Designing a minibinder against a SiaC family protein

The target is a SiaC family regulatory phosphoprotein domain-containing protein from Cytophagales.

Target sequence: MENLSIEPSKFSPQVDFDGDTGSLEIKGASFMEHPLEFYDPILAWLDQFAKVPHPKSTLKVHLSYFNSGSSGIIFDIFQLLEEKAAMSPVSIEWHVDPNDEEMLAEGEEFKECFEKLDFNIIQN

Starting binder sequence: SFRATVNTILDILSKILKALLYIFLHVNAVRDSSDGKSKRYSKAGDTKKANYYKKIVEKLDPILAVLKAAMAAVKASRKILKSL

Backbone model:
Amino acid sequence: MENLSIEPSKFSPQVDFDGDTGSLEIKGASFMEHPLEFYDPILAWLDQFAKVPHPKSTLKVHLSYFNSGSSGIIFDIFQLLEEKAAMSPVSIEWHVDPNDEEMLAEGEEFKECFEKLDFNIIQN
Amino acid sequence: SFRATVNTILDILSKILKALLYIFLHVNAVRDSSDGKSKRYSKAGDTKKANYYKKIVEKLDPILAVLKAAMAAVKASRKILKSL
């Protein structure tokens, strides 16, 4: 499948998904007023990616901020990847900036809900 | 067996926790959107629409609080069962 690359903007994160290696990254901030328009192609890509086994898949998430509208979409991303984890190994790296207690708490909340994912909280 | 029963209950609680988080995130998105609309209409002088959305926020906030409490209760139950 084709790789997905999206450049960051003021309100949207950088996205680099490599479908051959299973190396996936979302980095920056997500506070678009209508985040679903941005995430629709990402969700469609991940839906297809989740149907194909890989030796290992890793999603790195490093968001300095995300709004409430993005929260449900982030949940959907993890749900798709948890479904893939039943087929082949999937790891999540949730990267937290120094002293960001809120982002740490958000990561712990997702980690607790997605027990079938290898969900790793990375504090910098 | 005891262990199998505990594991079954843990699996059920994990599904409940995930469902509660999903509901919480979606209700919270509606609450925040309504709060934003209320403030924008208030600034524009449309008191009627501002109050409409303010009342939605007022109804959703206690629902969000109940969902948080339910998630905390499920987490506590899972912790106890995992220690057995």

All structures and outcomes here are computed predictions, and none has been checked by experiment.

Does changing the binder's K to I at position 18, L to F at position 21 and K to R at position 82 weaken the predicted interaction? Yes, it is weaker than with the starting design, our baseline until something improves on it. In the binder's first helix, I18 stays against the target's F75 but cannot make lysine's salt bridge to E82. F21 keeps leucine's partners, and R82, in the second helix, still pairs with the target's E115. The lost bridge may matter, but the replacements cannot be judged separately.

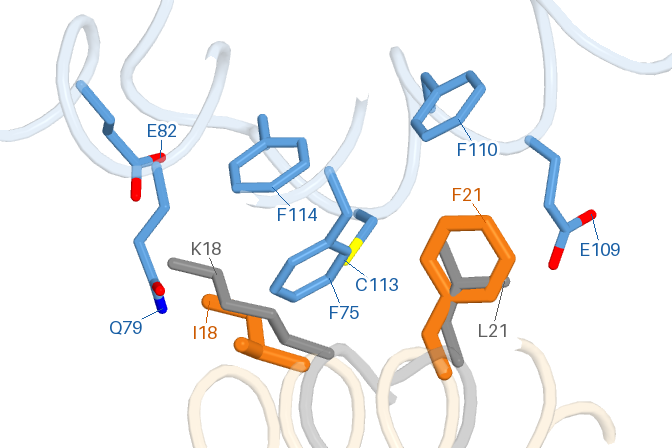
L to F at position 21 and K to I at position 18 near the target's F75, E82 and F110, with old side chains gray, new ones orange and target residues blue. Throughout, dashed lines are the polar contacts of just the one model drawn; the discussion ignores those that don't recur across predictions.

How should we classify L to W at position 25, D to N at position 32 and K to H at position 75: affinity-enhancing, affinity-reducing or neutral? Strongly affinity-reducing, by prediction, and the binder cannot be placed reliably. In the baseline, L25 lies against the target's S71, G72, F75 and F110, D32 hydrogen-bonds to its S68, and the binder's K75 pairs with its E109 and E112. Crowding by tryptophan and the loss of lysine's charge are both plausible causes.

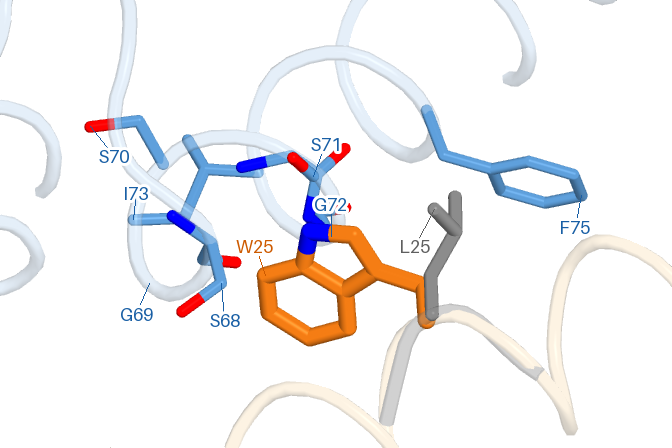
L to W at position 25, overlaid on the baseline pose beside the target's S71, G72 and F75.

Is a variant with L to R at position 17, K to Y at position 18 and M to H at position 71 a stronger predicted binder than the baseline? No, far weaker. R17 trades contact with the target's C113 for a salt bridge to E115, Y18 trades the bridge to E82 for a hydrogen bond to Q79, and H71 hydrogen-bonds to E109. New polar contacts evidently do not guarantee a gain, perhaps because they displace better ones.

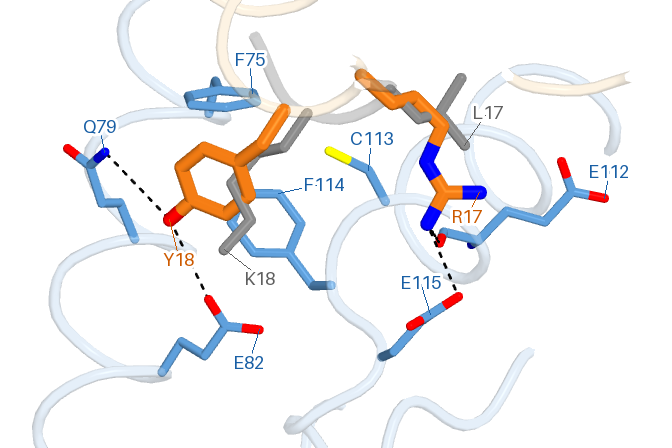
K to Y at position 18 and L to R at position 17, with the target's Q79, E82, C113 and E115.

Do L to R at position 25, A to L at position 29 and K to I at position 75 weaken the modelled interaction? Yes, severely, leaving no dependable binding arrangement. Arginine brings charge to a site beside the target's F75 and F110, leucine adds bulk where alanine only grazes its S68 and G69, and isoleucine cannot form salt bridges with its glutamates. Any of these could be responsible.

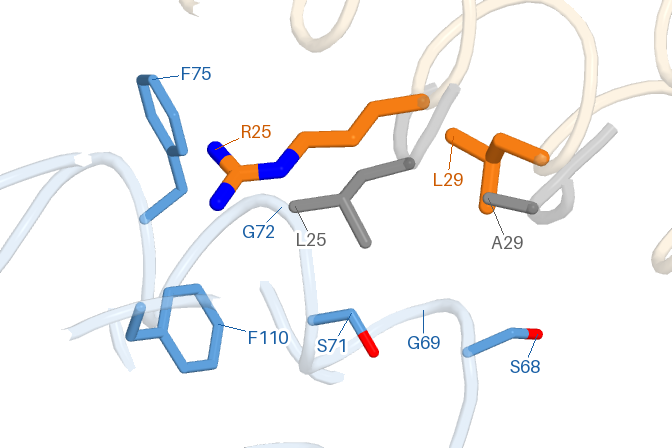
L to R at position 25 and A to L at position 29, superimposed on the baseline pose near the target's S68, G69 and F75.

Where would you place L to V at position 17, K to S at position 18 and R to N at position 40: enhancing, reducing or neutral? Predicted affinity falls sharply, and the binder's placement is again uncertain. All the new side chains are shorter. They may fail to reach the old partners on the target: E112 and C113 for L17; F75, E82 and F114 for K18; and E33 for R40.

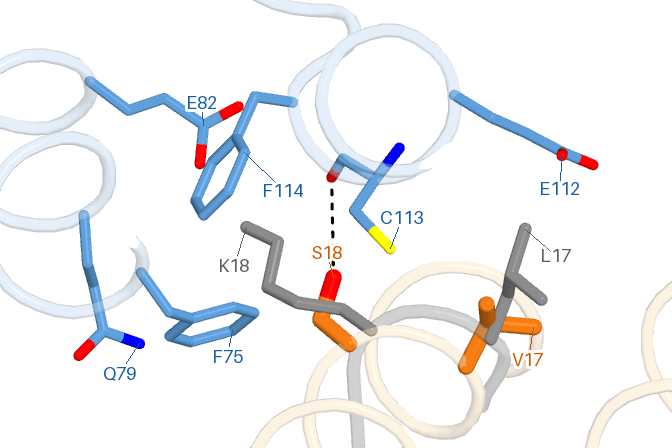
K to S at position 18 and L to V at position 17, with the target's F75, E82, E112 and C113.

Do K to F at position 18, L to R at position 21 and R to K at position 78 make a stronger binder? No, a much weaker one is predicted. F18 rests against the target's F75, Q79 and F114 but loses the bridge to E82, while K78 preserves the pairing with E115. R21 finds the target's E106 and E109 at the expense of F110. Those salt bridges may be poor compensation for putting a charge into a largely nonpolar site.

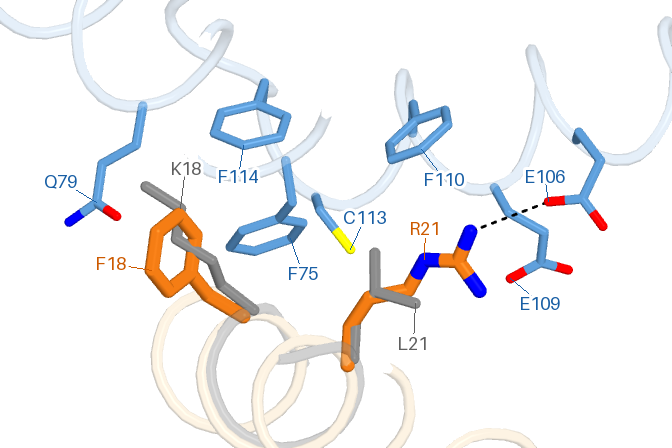
L to R at position 21 and K to F at position 18, with the target's F75, E106, E109 and F110.

Does H to R at position 26 weaken the interaction? No, it is predicted to tighten. Histidine only brushes the target's G72, whereas arginine lies against it, hydrogen-bonds to its backbone and forms a salt bridge with D76. The binder's K18 also gains a hydrogen bond to the target's Q79. Arginine's reach and charge probably help because they engage an unpaired acid at little cost. This variant becomes the baseline.

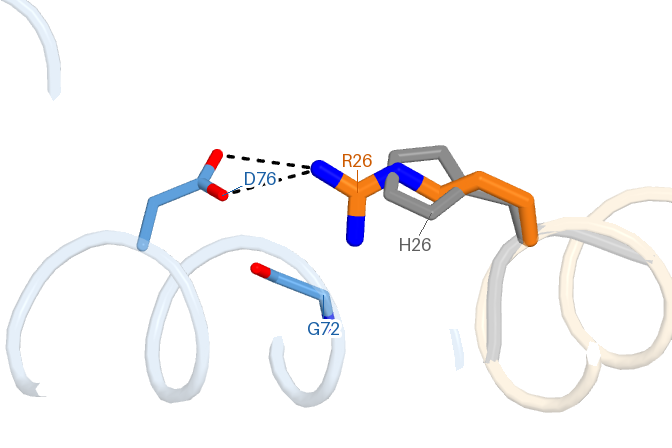
H to R at position 26, with the target's G72 and D76.

Are K to M at position 18, A to Q at position 29 and K to N at position 82 together enhancing, reducing or neutral? Strongly affinity-reducing in the prediction. M18 keeps contact with the target's F75 and F114 but drops the polar links to Q79 and E82, and N82 lets go of E115. Q29 fills space against the target's S68 and G69. Losing positive charges on this acidic surface may hurt, as may the extra bulk at position 29.

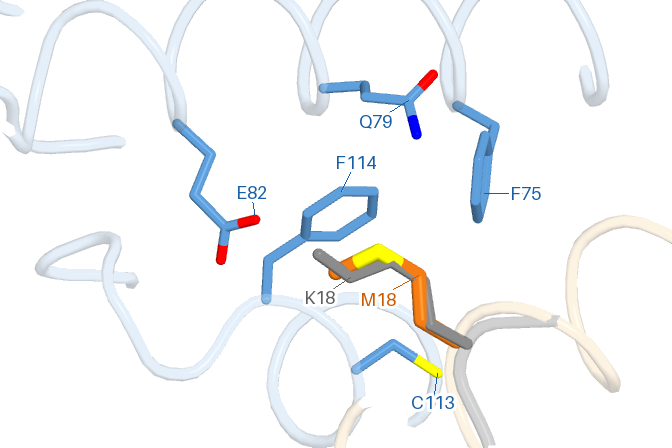
K to M at position 18, with the target's F75, Q79, E82 and F114.

Is the variant with K to A at position 18, L to F at position 21 and Y to L at position 22 a stronger binder? No, it is predicted to be about equivalent, so the baseline stays. A18 retains only the target's F75, while F21 and L22 keep their predecessors' partners. This qualifies our earlier suspicion: the bridge to the target's E82 is dispensable in at least one combination. The contacts do not show what compensates for it.

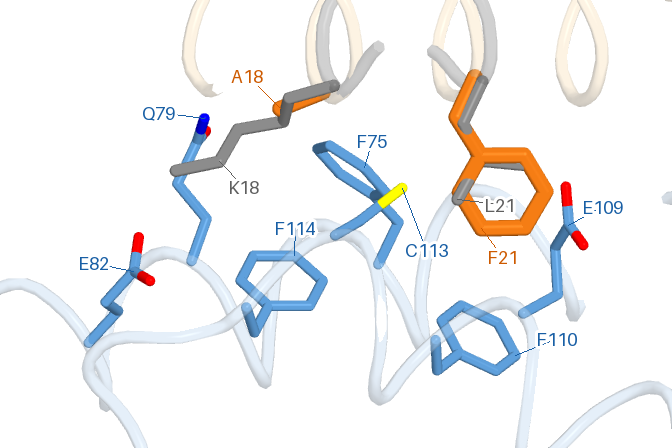
L to F at position 21 and K to A at position 18, with the target's F75, E82, F110 and C113.

Does S to A at position 14 weaken the interaction? No, predicted binding is essentially unaffected, and serine stays. Removing the hydroxyl removes a hydrogen bond to the target's E115, on a loop. That bond seems to contribute little, perhaps because water can satisfy the same groups.

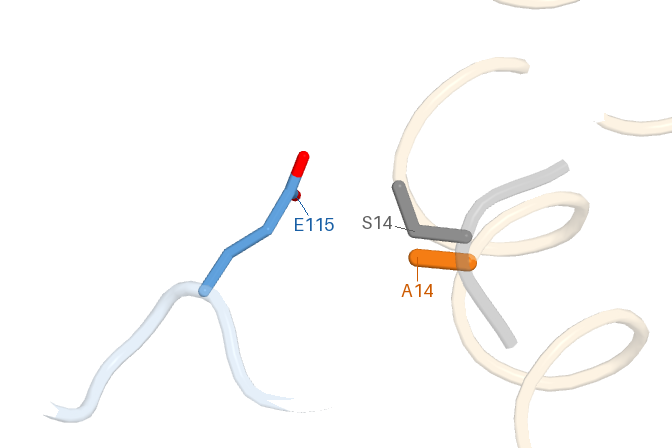
S to A at position 14, with the target's E115.

How would you classify S to Y at position 14, L to W at position 21 and A to Q at position 29? Affinity-reducing, by a large predicted margin. Y14 hydrogen-bonds to the target's E82 and the backbone of C113 and E115, W21 keeps leucine's partners, and Q29 meets S68 and G69. The contacts alone do not explain the decline, though so much added bulk may keep the helix from seating well.

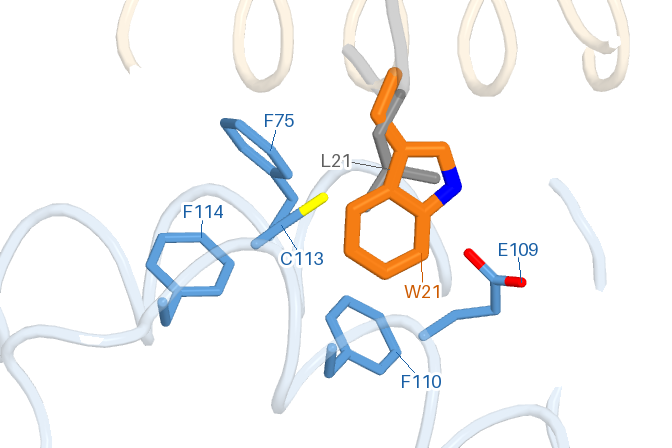
L to W at position 21, with the target's F75, E109, F110 and C113.

Does L to F at position 25 give a stronger binder than the baseline? No, the prediction is weaker. Phenylalanine keeps the target's S71, G72 and F75 and reaches F110. However, the binder's L21 loses F110, and its K18 loses the hydrogen bond to Q79. This lone replacement suggests that the ring fits less well than leucine and disturbs its neighbors.

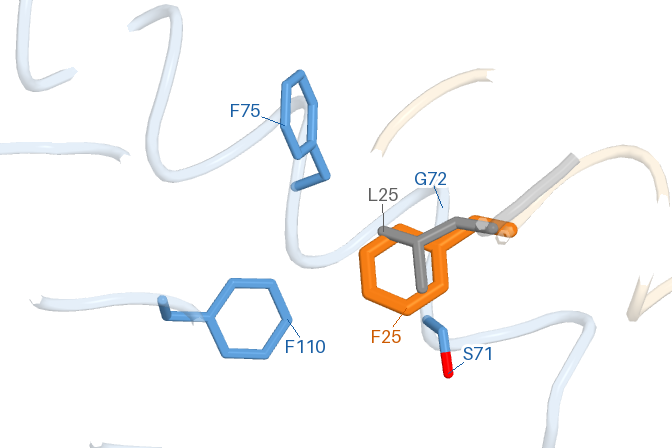
L to F at position 25, with the target's S71, G72, F75 and F110.

Does K to E at position 18 weaken the predicted interaction? Yes. Glutamate sets a negative charge near the target's E82, where lysine made a salt bridge, and loses F75 and Q79. The binder's L17 also slips off the target's C113. Since alanine is tolerated here in one combination, repulsion probably adds to the cost of the missing contacts.

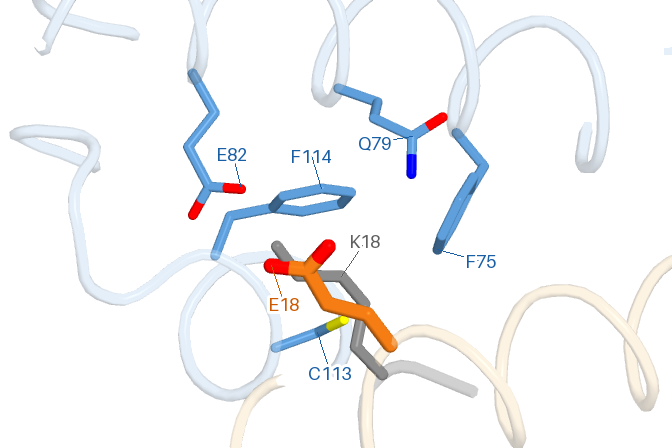
K to E at position 18, with the target's F75, Q79 and E82.

Which class fits K to I at position 18, L to V at position 21 and R to I at position 78? Affinity-reducing, and the predicted drop is large. I18 holds only the target's F75, the shorter V21 no longer reaches E109 or F110, and I78 gives up the salt bridge to E115. The binder's S14 and L17 lose contacts too, suggesting that this end of the interface loosens as a whole.

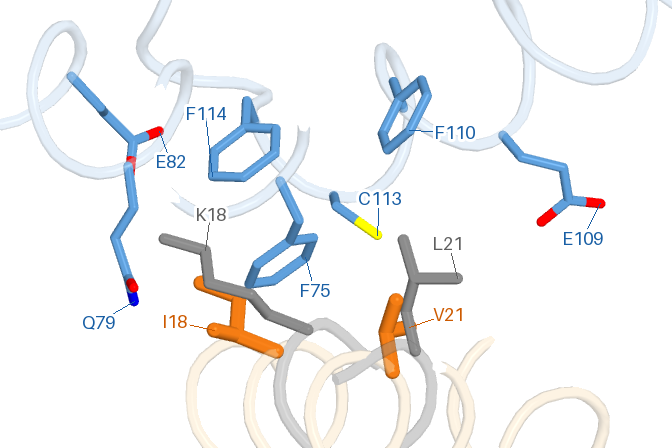
K to I at position 18 and L to V at position 21, with the target's F75, E82, E109 and F110.

Do Y to W at position 22 and M to K at position 71 produce a stronger binder? Yes, stronger in the prediction, and both pass into the baseline. W22 offers a broader ring to the target's F75, which tyrosine already touched. On the second helix, K71 forms a salt bridge with the target's E109, which methionine scarcely reached. Both suit their surroundings chemically, but we cannot divide the credit.

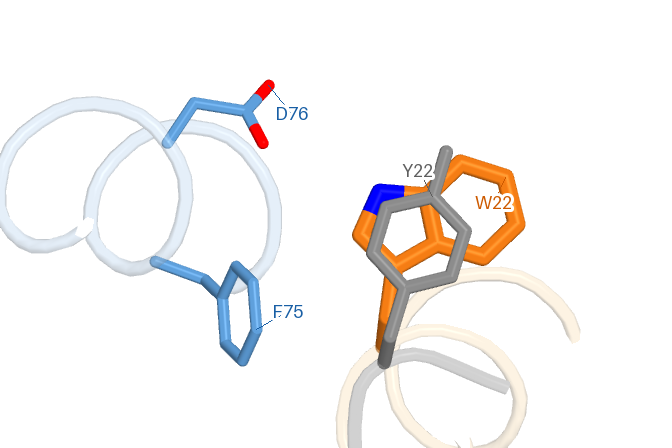
Y to W at position 22, with the target's F75 and D76.

Do S to M at position 14 and L to F at position 17 weaken the interaction? No, the modelled interaction hardly changes, and neither is kept. M14 swaps a hydrogen bond for contact with the target's C113 and E115, and F17 sits against C113 as leucine did. Meanwhile, the binder's L21 loses the target's F110, and salt bridges from the second helix to E109 and E112 drop out. Gains and losses may cancel.

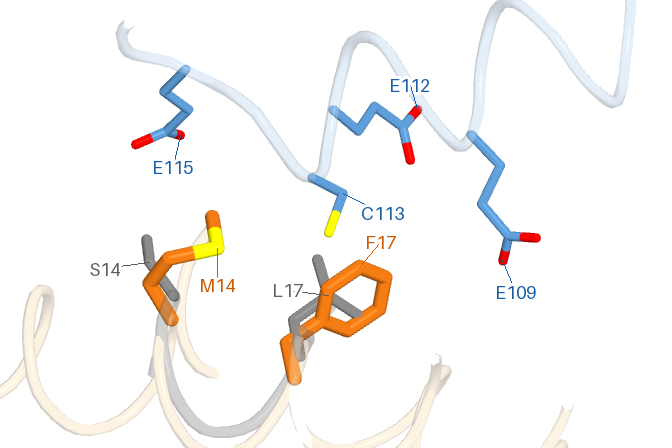
S to M at position 14 and L to F at position 17, with the target's E112, C113 and E115.

Is the pairing of K to R at position 18 with L to T at position 25 enhancing, reducing or neutral? Affinity-reducing, as computed. R18 keeps the bridge to the target's E82 and adds contact with F75 and a hydrogen bond to the backbone of C113. The small, polar T25 retains S71 but leaves G72 and F75. That thinner nonpolar contact is the likelier cause, though this step does not isolate it.

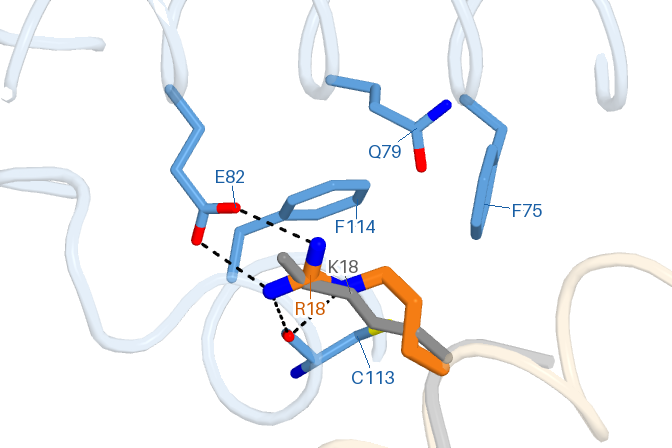
K to R at position 18, with the target's F75, E82, C113 and F114.

Is a variant with S to R at position 14, N to E at position 28 and A to K at position 72 a stronger binder than the baseline? Yes, it is predicted to be stronger, and all are kept. R14 upgrades serine's hydrogen bond with the target's E115 to a salt bridge and bonds to the backbone of C113, while the binder's K82 releases E115. E28 settles against the target's S68, which asparagine only skimmed. K72 makes no lasting contact, though its charge may suit the acidic surface. R14 offers the most visible explanation, but it is never tried alone.

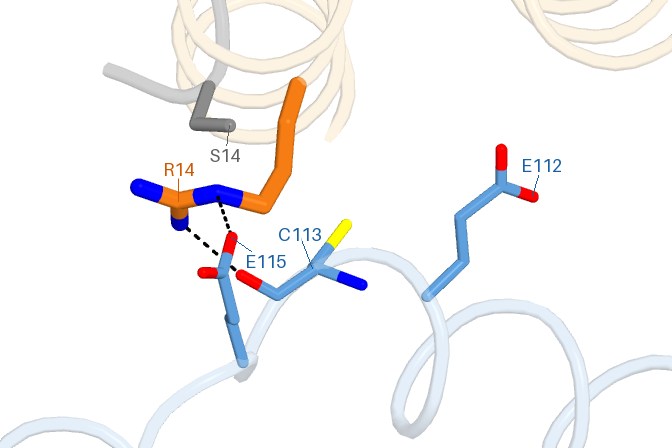
S to R at position 14, with the target's E112, C113 and E115.

That variant is the best overall, with a confidently modelled interface and far stronger predicted binding than the start. It carries the new residues R14, W22, R26, E28, K71 and K72.

Final binder sequence: SFRATVNTILDILRKILKALLWIFLRVEAVRDSSDGKSKRYSKAGDTKKANYYKKIVEKLDPILAVLKAAKKAVKASRKILKSL

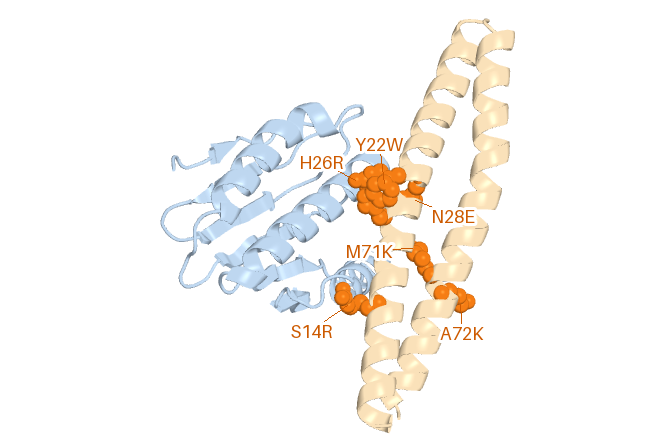
The whole final complex, with the target pale blue, the binder pale orange and side chains that differ from the start as orange spheres.

So what does this target want? The predictions favor a nonpolar stripe on the binder's first helix, where L17, L21, W22 and L25 cover the target's G72, F75, F110 and C113. Leucine looks best at position 25, since every variant replacing it fares worse. Positions 17 and 21 can accept phenylalanine in some combinations, and a large aromatic suits position 22.

Around that stripe, the predictions favor long, positive side chains facing the target's acids: R14 to E115, K18 to E82, R26 to D76, R40 to E33, K71 and K75 to E109, and R78 to E112. Only R26 is shown to help on its own. Near the target's S68, the best design uses E28 and D32 and keeps alanine at position 29.

They disfavor an acid at position 18 and an aromatic ring at position 25. With less certainty, because these changes come in groups, they also disfavor charged or undersized side chains at positions 17, 21 and 25, added bulk at position 29, and loss of the positive charge at positions 75 and 78.